The target is the IrrE N-terminal-like domain-containing protein from Paenibacillus.

Target sequence: MDIKRRTRNLYTKYGTSCPFQLAKMFHITVLILDLPGGIKGYCQRVFRRKFIVINRNAPEDEQRFICAHELGHTLLHRGMNHYFITRETYFAVGRYENQANEFAVKLLTCAEPMEHGEPLEWYLRRCGIPPEMDKFYF

Starting minibinder sequence: DSKEAIKETAKAMLKEVLKSAGLEEAADRLADIIFKAVEGSTTFTELFENYNKAIEKENKKFDKYYEEQDDSDTEEEIFAAFAKEQ

Co-folded model of the target and the binder:
Amino acid sequence: MDIKRRTRNLYTKYGTSCPFQLAKMFHITVLILDLPGGIKGYCQRVFRRKFIVINRNAPEDEQRFICAHELGHTLLHRGMNHYFITRETYFAVGRYENQANEFAVKLLTCAEPMEHGEPLEWYLRRCGIPPEMDKFYF
Amino acid sequence: DSKEAIKETAKAMLKEVLKSAGLEEAADRLADIIFKAVEGSTTFTELFENYNKAIEKENKKFDKYYEEQDDSDTEEEIFAAFAKEQ
């Protein structure tokens, strides 16, 4: 799966890297709610409607990253049981979570490239990407 | 409280689904089905697992109902009929 190409194609086609705008274009309802147990977010299908639920307690930049991560699940893992993927997000190790993190990092860095001499940490921060996600940039 | 937070999340999603059909009363009934499934949960992992299993069970019931309906009905009409039967 070529996640870099997939995210660049999304950016080119829809003219935005904003995961909230993309979710709207894919008819995915984003809800910001109190979530228990340290859950940052998850995606869920309820009947024939898709949802991304984001923990209200996350800082605004983190909410955007969480939205991009969950959007990655909805677009890359459509044939899979989403409740299974959401459960694994809470204890995240494995292929599906790595793919969702890579999707989020690559989507959020589509609009503006790193400047000459810019430290990676500064670039990721201005793109709203947590520093522990740096391995997914490459 | 974890049970309360999950209940409010499920209710919010159900209200969004039912909003287009004008059937907010059905949201309470469907939420009751979900919360019966989590009543016996003692850990957060068990609670979240049972919550997701209950939603998936209802998804399958609606998917089957939807596939059995007349092609001339809209998704909103089909869902409204389904919700009234619950």

All structures and binding outcomes here are computer predictions, not measurements.

The first mutant is A5N+D63Y. Binder Ala5, in helix 1, rests on target Pro36, while binder Asp63, in helix 3, forms a salt bridge with target Arg45. Bearing these substitutions, the binder is predicted to bind much less strongly than the starting design, which remains the incumbent, or best design so far. Asn5 finds no lasting partner, Tyr63 hydrogen-bonds to target Arg45 and the Phe47 backbone, and the binder shifts position. The new bonds may be poor compensation for a lost charge pair.

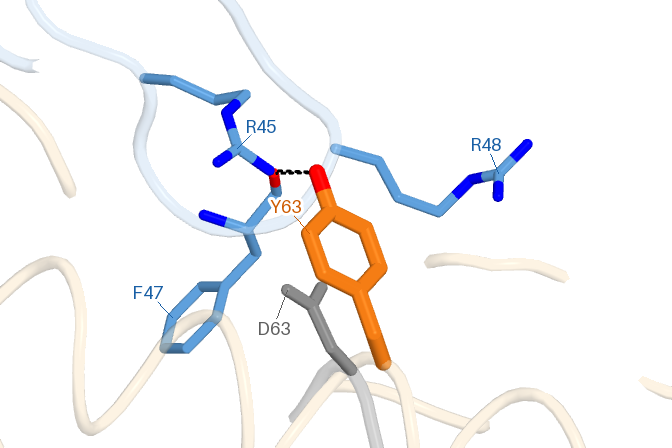
D63Y beside target Arg45, Phe47 and Arg48, with the old side chain gray, the new one orange and target residues blue. In every panel, a dashed line is a polar contact in that particular model; the description keeps to bonds found in a majority of the models.

Y51F+N59F alters two helix 3 residues: Tyr51 hydrogen-bonds to target Tyr42, and Asn59 to the backbone of target Arg45 and Phe47. The pair renders the binder far less potent in predicted binding. Phe51 only grazes target Gln44, and Phe59 lies against target Arg45 and Phe47. Neither ring can make the original hydrogen bonds, which probably explains the loss.

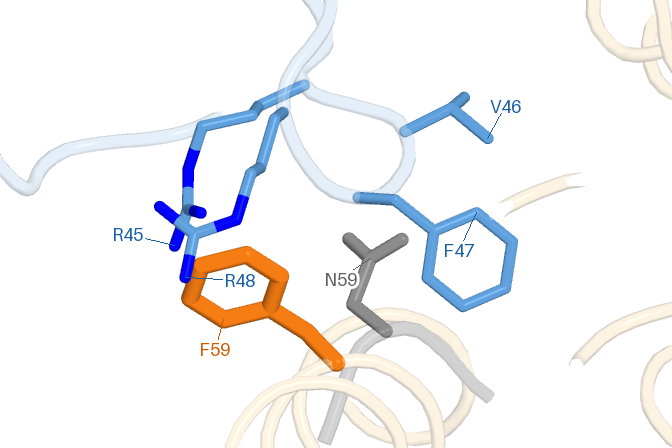
N59F beside target Arg45, Val46, Phe47 and Arg48.

S20D+D63Y changes Ser20, a helix 1 residue with no stable target contact, and Asp63, the partner of target Arg45. As a variant of the incumbent, it is predicted to be a much weaker binder. Asp20 gains a salt bridge to target Arg49, but Tyr63 hardly reaches the target. The new charge pair apparently cannot replace the old one.

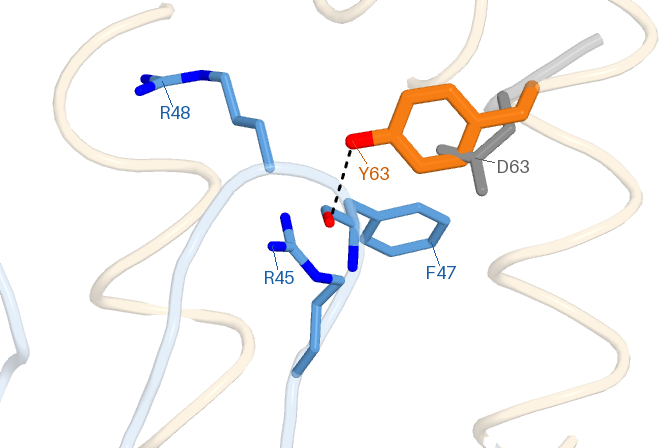
D63Y near target Arg45, Phe47 and Arg48.

E58P+D63S replaces binder Glu58, which leans on target Phe47, along with the same salt-bridging Asp63. With these substitutions, the binder is expected to bind much less strongly. It cannot be placed reliably on the target, so new contacts are unknown. Proline may distort helix 3, and serine lacks the aspartate's charge.

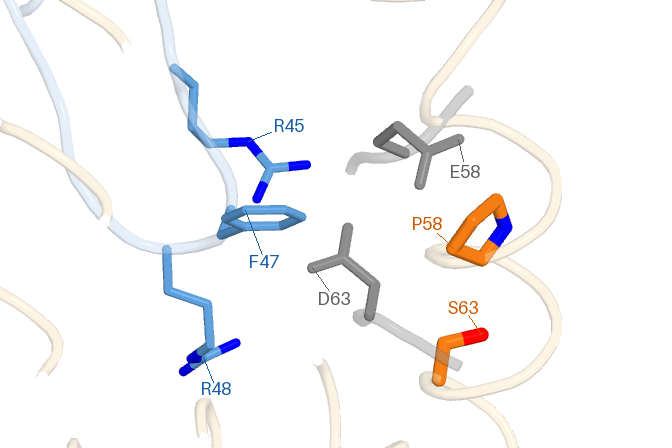
E58P+D63S laid onto the incumbent's pose, with target Arg45, Phe47 and Arg48.

In A5I+N52R, the outgoing Ala5 touches target Pro36, and Asn52, in helix 3, touches target Tyr83. The substitutions make the binder more potent in predicted binding, and this mutant becomes the incumbent. Ile5 spreads across target Asp34, Leu35 and Pro36. Arg52 lies against target Tyr42 and hydrogen-bonds to Gln44 and the Cys43 backbone on the same strand. Either the broader packing or arginine's long polar reach could account for the gain.

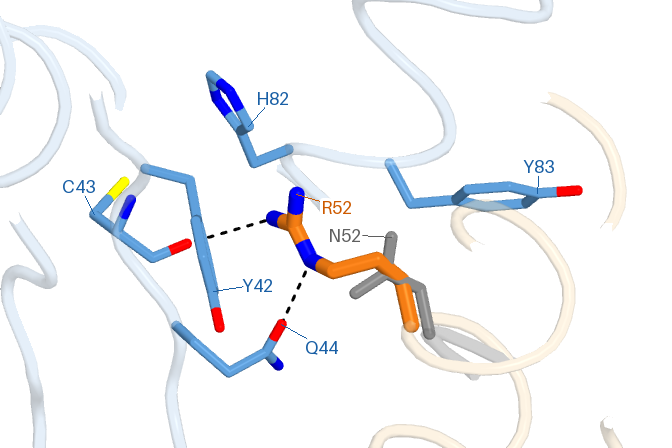
N52R with target Tyr42, Cys43, Gln44, His82 and Tyr83.

V17A+F79V changes Val17 in helix 1, which contacts target Val46, Phe47, Arg49 and Phe51, and Phe79 in helix 4, which contacts target Phe47. Compared with the incumbent, it is modelled as an about equally effective binder and is not kept. Ala17 retains all its partners but Phe47, while Val79 loses touch with the target. Binder Leu30 now meets target Phe47, perhaps compensating.

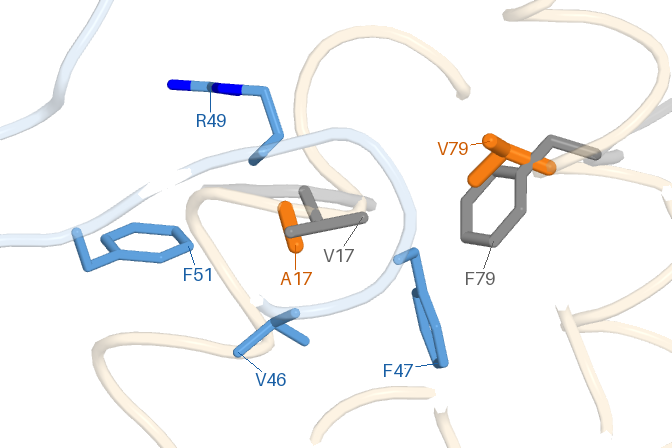
V17A+F79V with target Val46, Phe47, Arg49 and Phe51.

N59Q+Y66E replaces Asn59, bonded to the target backbone, and Tyr66, a helix 3 residue that brushes target Arg48. Carrying both, the binder is predicted to bind far less strongly. Glu66 forms a salt bridge with that arginine, but Gln59 keeps only the backbone bond to target Phe47. Glutamine's extra methylene may make it too long to satisfy both backbone sites.

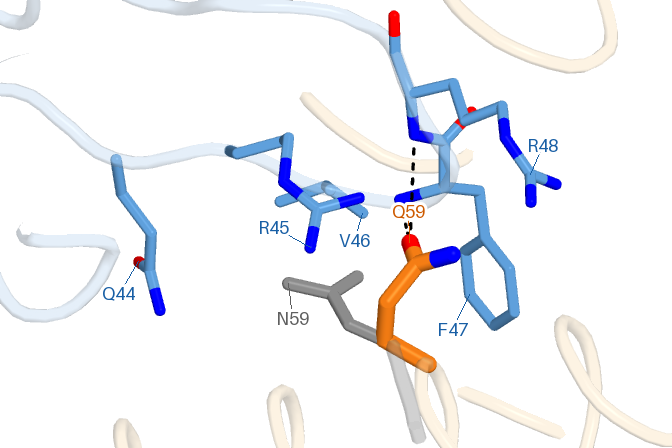
N59Q along target Gln44 through Arg48.

M13L+E58L involves Met13 in helix 1, which sits against target Gln44, Val46 and Phe51, and Glu58, next to target Phe47. It leaves predicted potency about the same, and the incumbent stays. Leu13 keeps those partners and adds target Leu31 and Val53, whereas Leu58 only skims Phe47. Leucine seems to suit this largely hydrophobic patch, though extra contacts need not bring a net gain.

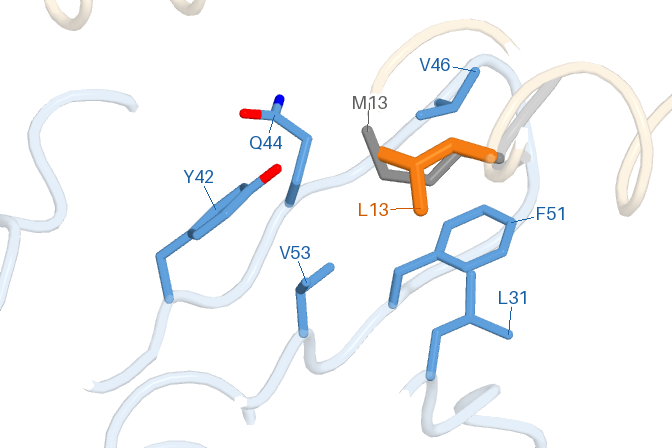
M13L among target Leu31, Tyr42, Gln44, Val46, Phe51 and Val53.

Y51F+E75L changes Tyr51, hydrogen-bonded to target Tyr42, and Glu75 in helix 4, salt-bridged to target Arg48. This variant is a weaker predicted binder than the incumbent. Phe51 scarcely meets the target tyrosine, and Leu75 touches the arginine without pairing its charge. Either missing polar interaction could be responsible.

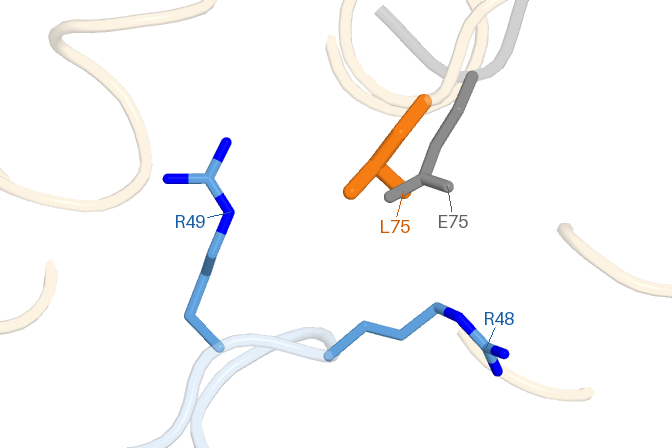
E75L beside target Arg48 and Arg49.

F48Y+N59Q alters Phe48, which presses from helix 3 onto target Ile39 and Tyr42, and the backbone-binding Asn59. Bearing this pair, the binder is computed to bind much less strongly. No dependable bound arrangement emerges, so contacts cannot explain why, although both mutants with Gln59 have now fared badly.

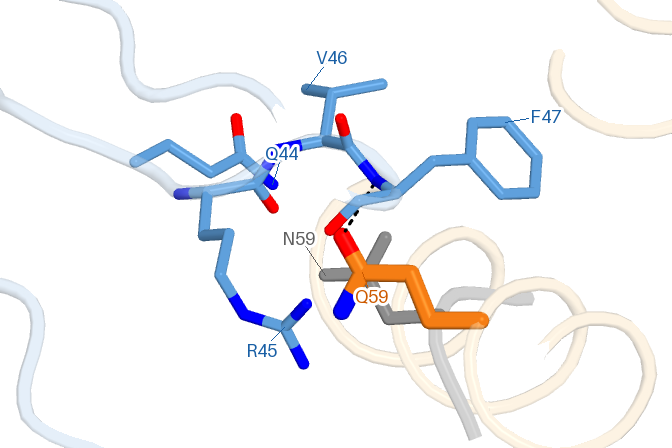
N59Q with target Gln44, Arg45, Val46 and Phe47.

S20E+N59D places acids at the unengaged Ser20 and at Asn59, which bonds to the backbone of target Arg45 and Phe47. This renders the binder less potent in the prediction. Glu20 pairs with target Arg49 and Asp59 with target Arg45, but the backbone bonds now go to target Phe47 and Arg48. Aspartate lacks asparagine's hydrogen-bond donor, which may matter more than the added salt bridges.

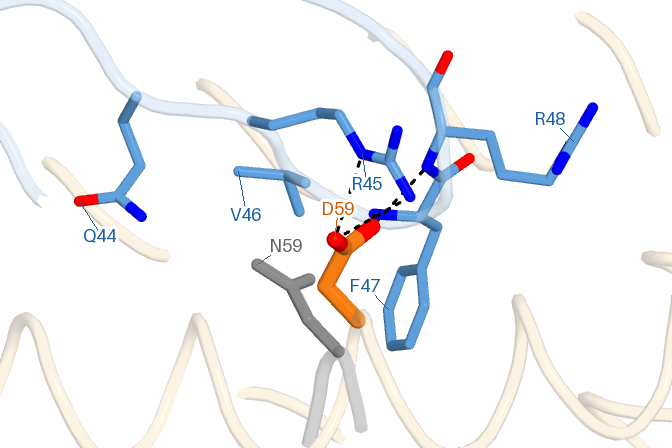
N59D along target Gln44 through Arg48.

M13D+S20A replaces Met13, nestled against target Gln44, Val46 and Phe51, and Ser20, which has no regular partner. Relative to the incumbent, it is expected to be a weaker binder. The binder repositions, with Asp13 on target Leu33 and Ala20 on target Leu31 and Phe51. The cost of burying a charge in methionine's place plausibly drives the move.

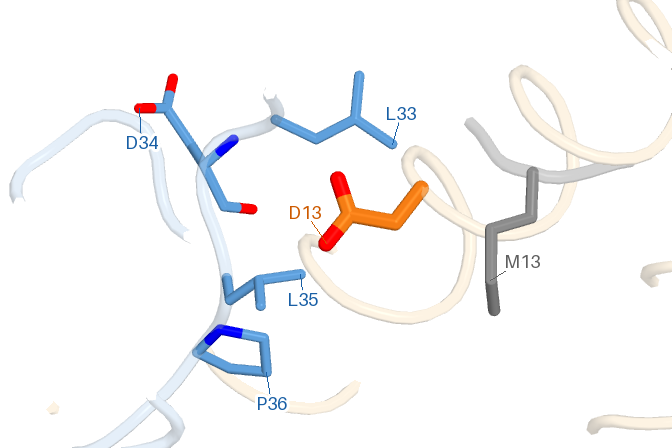
M13D with target Leu33 through Pro36, the old binder laid onto the new pose.

I5S+E58S changes Ile5, which covers target Asp34 through Pro36, and Glu58, on target Phe47. With both serines, the binder binds with roughly unchanged predicted strength, and the incumbent stands. Ser5 touches target Pro36 and hydrogen-bonds to the Asp34 backbone, while Ser58 still meets target Phe47. The new bond may offset lost packing, or bulk at position 5 may matter little.

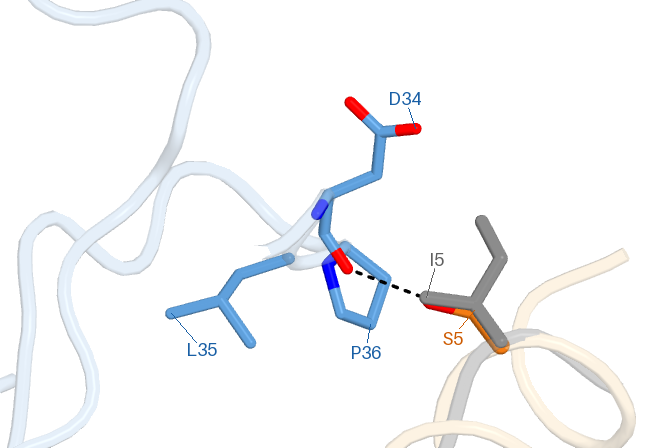
I5S beside target Asp34, Leu35 and Pro36.

T45N+I55Q lies in helix 3, where Thr45 has no persistent target contact and Ile55 touches target Gln44 and Val46. It makes the binder more potent in modelled binding and becomes the incumbent. Asn45 reaches target Glu88, Gln55 keeps isoleucine's partners, and binder Met13 and Leu14 gain contacts. Glutamine may suit this partly polar site better and let helix 1 settle more closely.

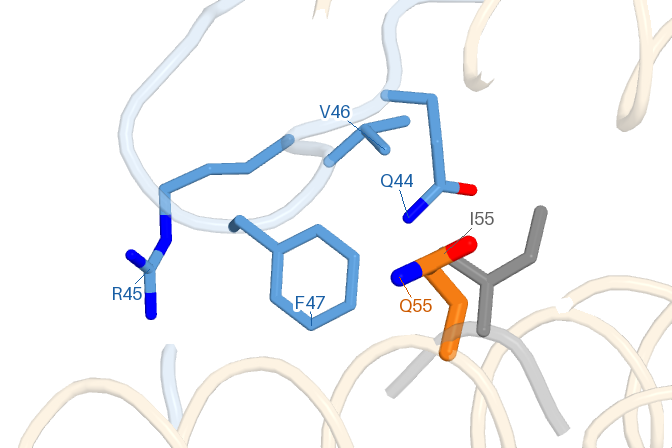
I55Q with target Gln44, Arg45, Val46 and Phe47.

V17A+Q55I changes Val17, now against target Val46, Arg49 and Phe51, and reverts Gln55, on target Gln44 and Val46. As a variant of the new incumbent, it is predicted to be a far weaker binder. Ala17 keeps its partners, but Ile55 loses Val46, and binder Glu56 loses its salt bridge to target Arg45. V17A was tolerated earlier alongside F79V, so the reversion or the different context probably matters.

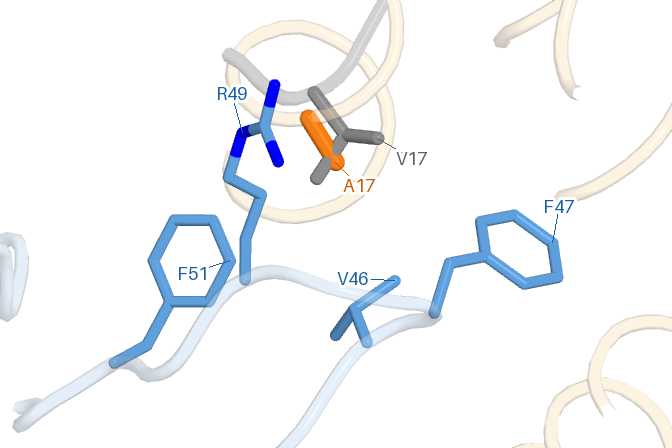
V17A among target Val46, Phe47, Arg49 and Phe51.

Q55I+D71E combines the same reversion, beside target Gln44 and Val46, with a change at Asp71, a binder loop residue that does not engage the target. Bearing these, the binder is predicted to bind less strongly. Ile55 keeps both partners, but the recently gained contacts of binder Met13 and Leu14 disappear. Since Glu71 also stays unengaged, the result suggests that Gln55 helps, perhaps indirectly.

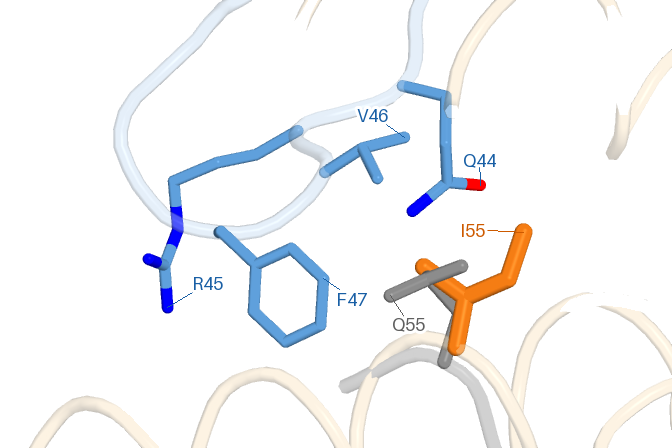
Q55I with target Gln44, Arg45, Val46 and Phe47.

E56D+N59D alters two helix 3 partners of target Arg45: Glu56 pairs with its charge, and Asn59 bonds to its backbone. The substitutions lower the binder's computed potency. Asp56 touches target His82 instead, while Asp59 takes up a salt bridge to Arg45 but loses the bond to its backbone. Again, charge seems an inadequate substitute for the amide.

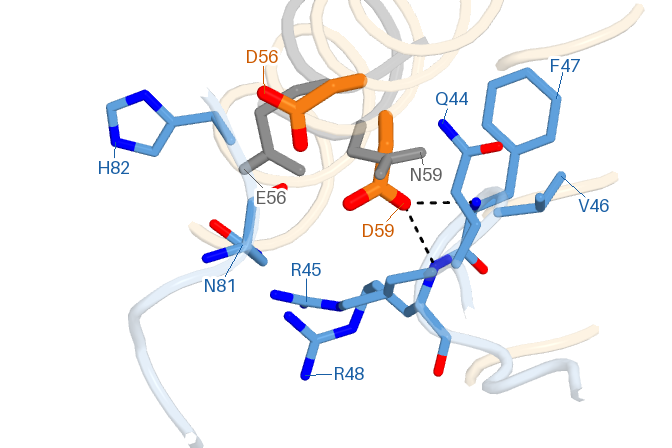
E56D+N59D with target Gln44 through Arg48, Asn81 and His82.

F48P+F82Q replaces Phe48, on target Ile39 and Tyr42, and Phe82 in helix 4, on target Phe47. This mutant is a much weaker predicted binder than the incumbent. Its placement is too uncertain to read contacts from, but removing two aromatic rings and putting proline into helix 3 could harm both interface and fold.

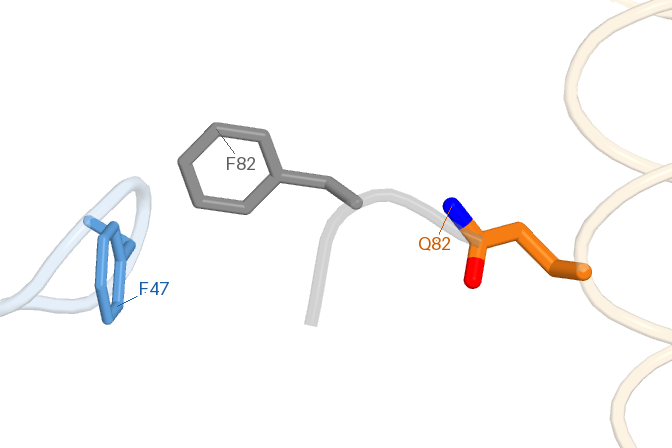
F82Q laid onto the incumbent's pose, beside target Phe47.

F44L+E58Y changes Phe44 in helix 3, which contacts target Pro36 and Ile39, and Glu58, which contacts target Phe47. With this pair, the binder is expected to bind about as strongly as before, and the incumbent is retained. Leu44 and Tyr58 keep the same partners, suggesting some freedom in side-chain shape at both sites.

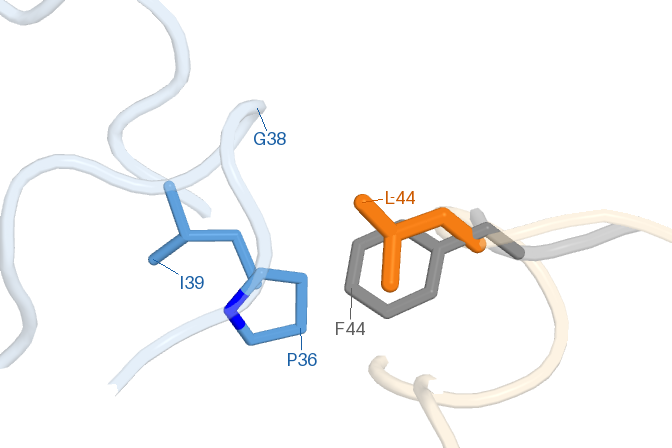
F44L beside target Pro36, Gly38 and Ile39.

The best design overall carries A5I+T45N+N52R+I55Q. It is predicted to bind much more strongly than the starting design, through a confidently modelled interface.

Final sequence: DSKEIIKETAKAMLKEVLKSAGLEEAADRLADIIFKAVEGSTTFNELFENYRKAQEKENKKFDKYYEEQDDSDTEEEIFAAFAKEQ

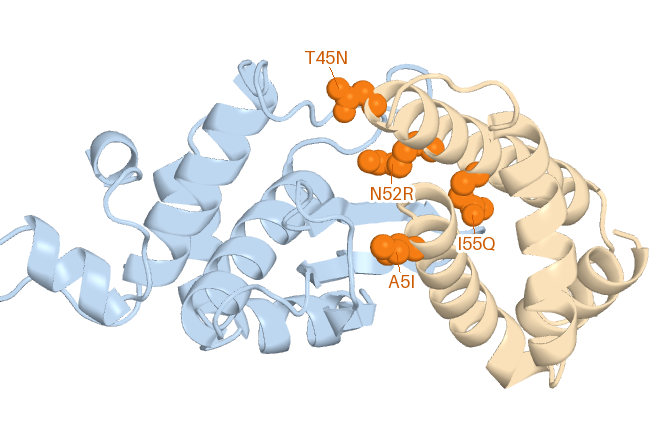
The final complex, with the target pale blue, the binder pale orange and side chains that differ from the start as orange spheres.

The predictions favor a binder whose helix 3 makes well-fitted polar contacts along the target strand from Tyr42 to Val46. Binder Asn59 has the most support, as every mutant replacing it fares worse, though always with a second substitution. The favored design also has Gln55 beside target Gln44, Arg52 hydrogen-bonding to the strand and Tyr51 against target Tyr42, while binder acids Glu56, Asp63 and Glu75 pair with target Arg45 or Arg48. The separate contributions of binder Ile5, Asn45 and Arg52 remain unresolved.

Around this polar center, the predictions favor hydrophobic packing: methionine or leucine at binder position 13 against target Val46 and Phe51, binder Phe48 on target Ile39 and Tyr42, and binder aromatics such as Phe62 and Phe82 around target Phe47. Binder positions 5, 44 and 58 tolerate some variety. The predictions argue against proline in helix 3, an acid at position 13, and trading hydrogen bonds to the target backbone for extra salt bridges.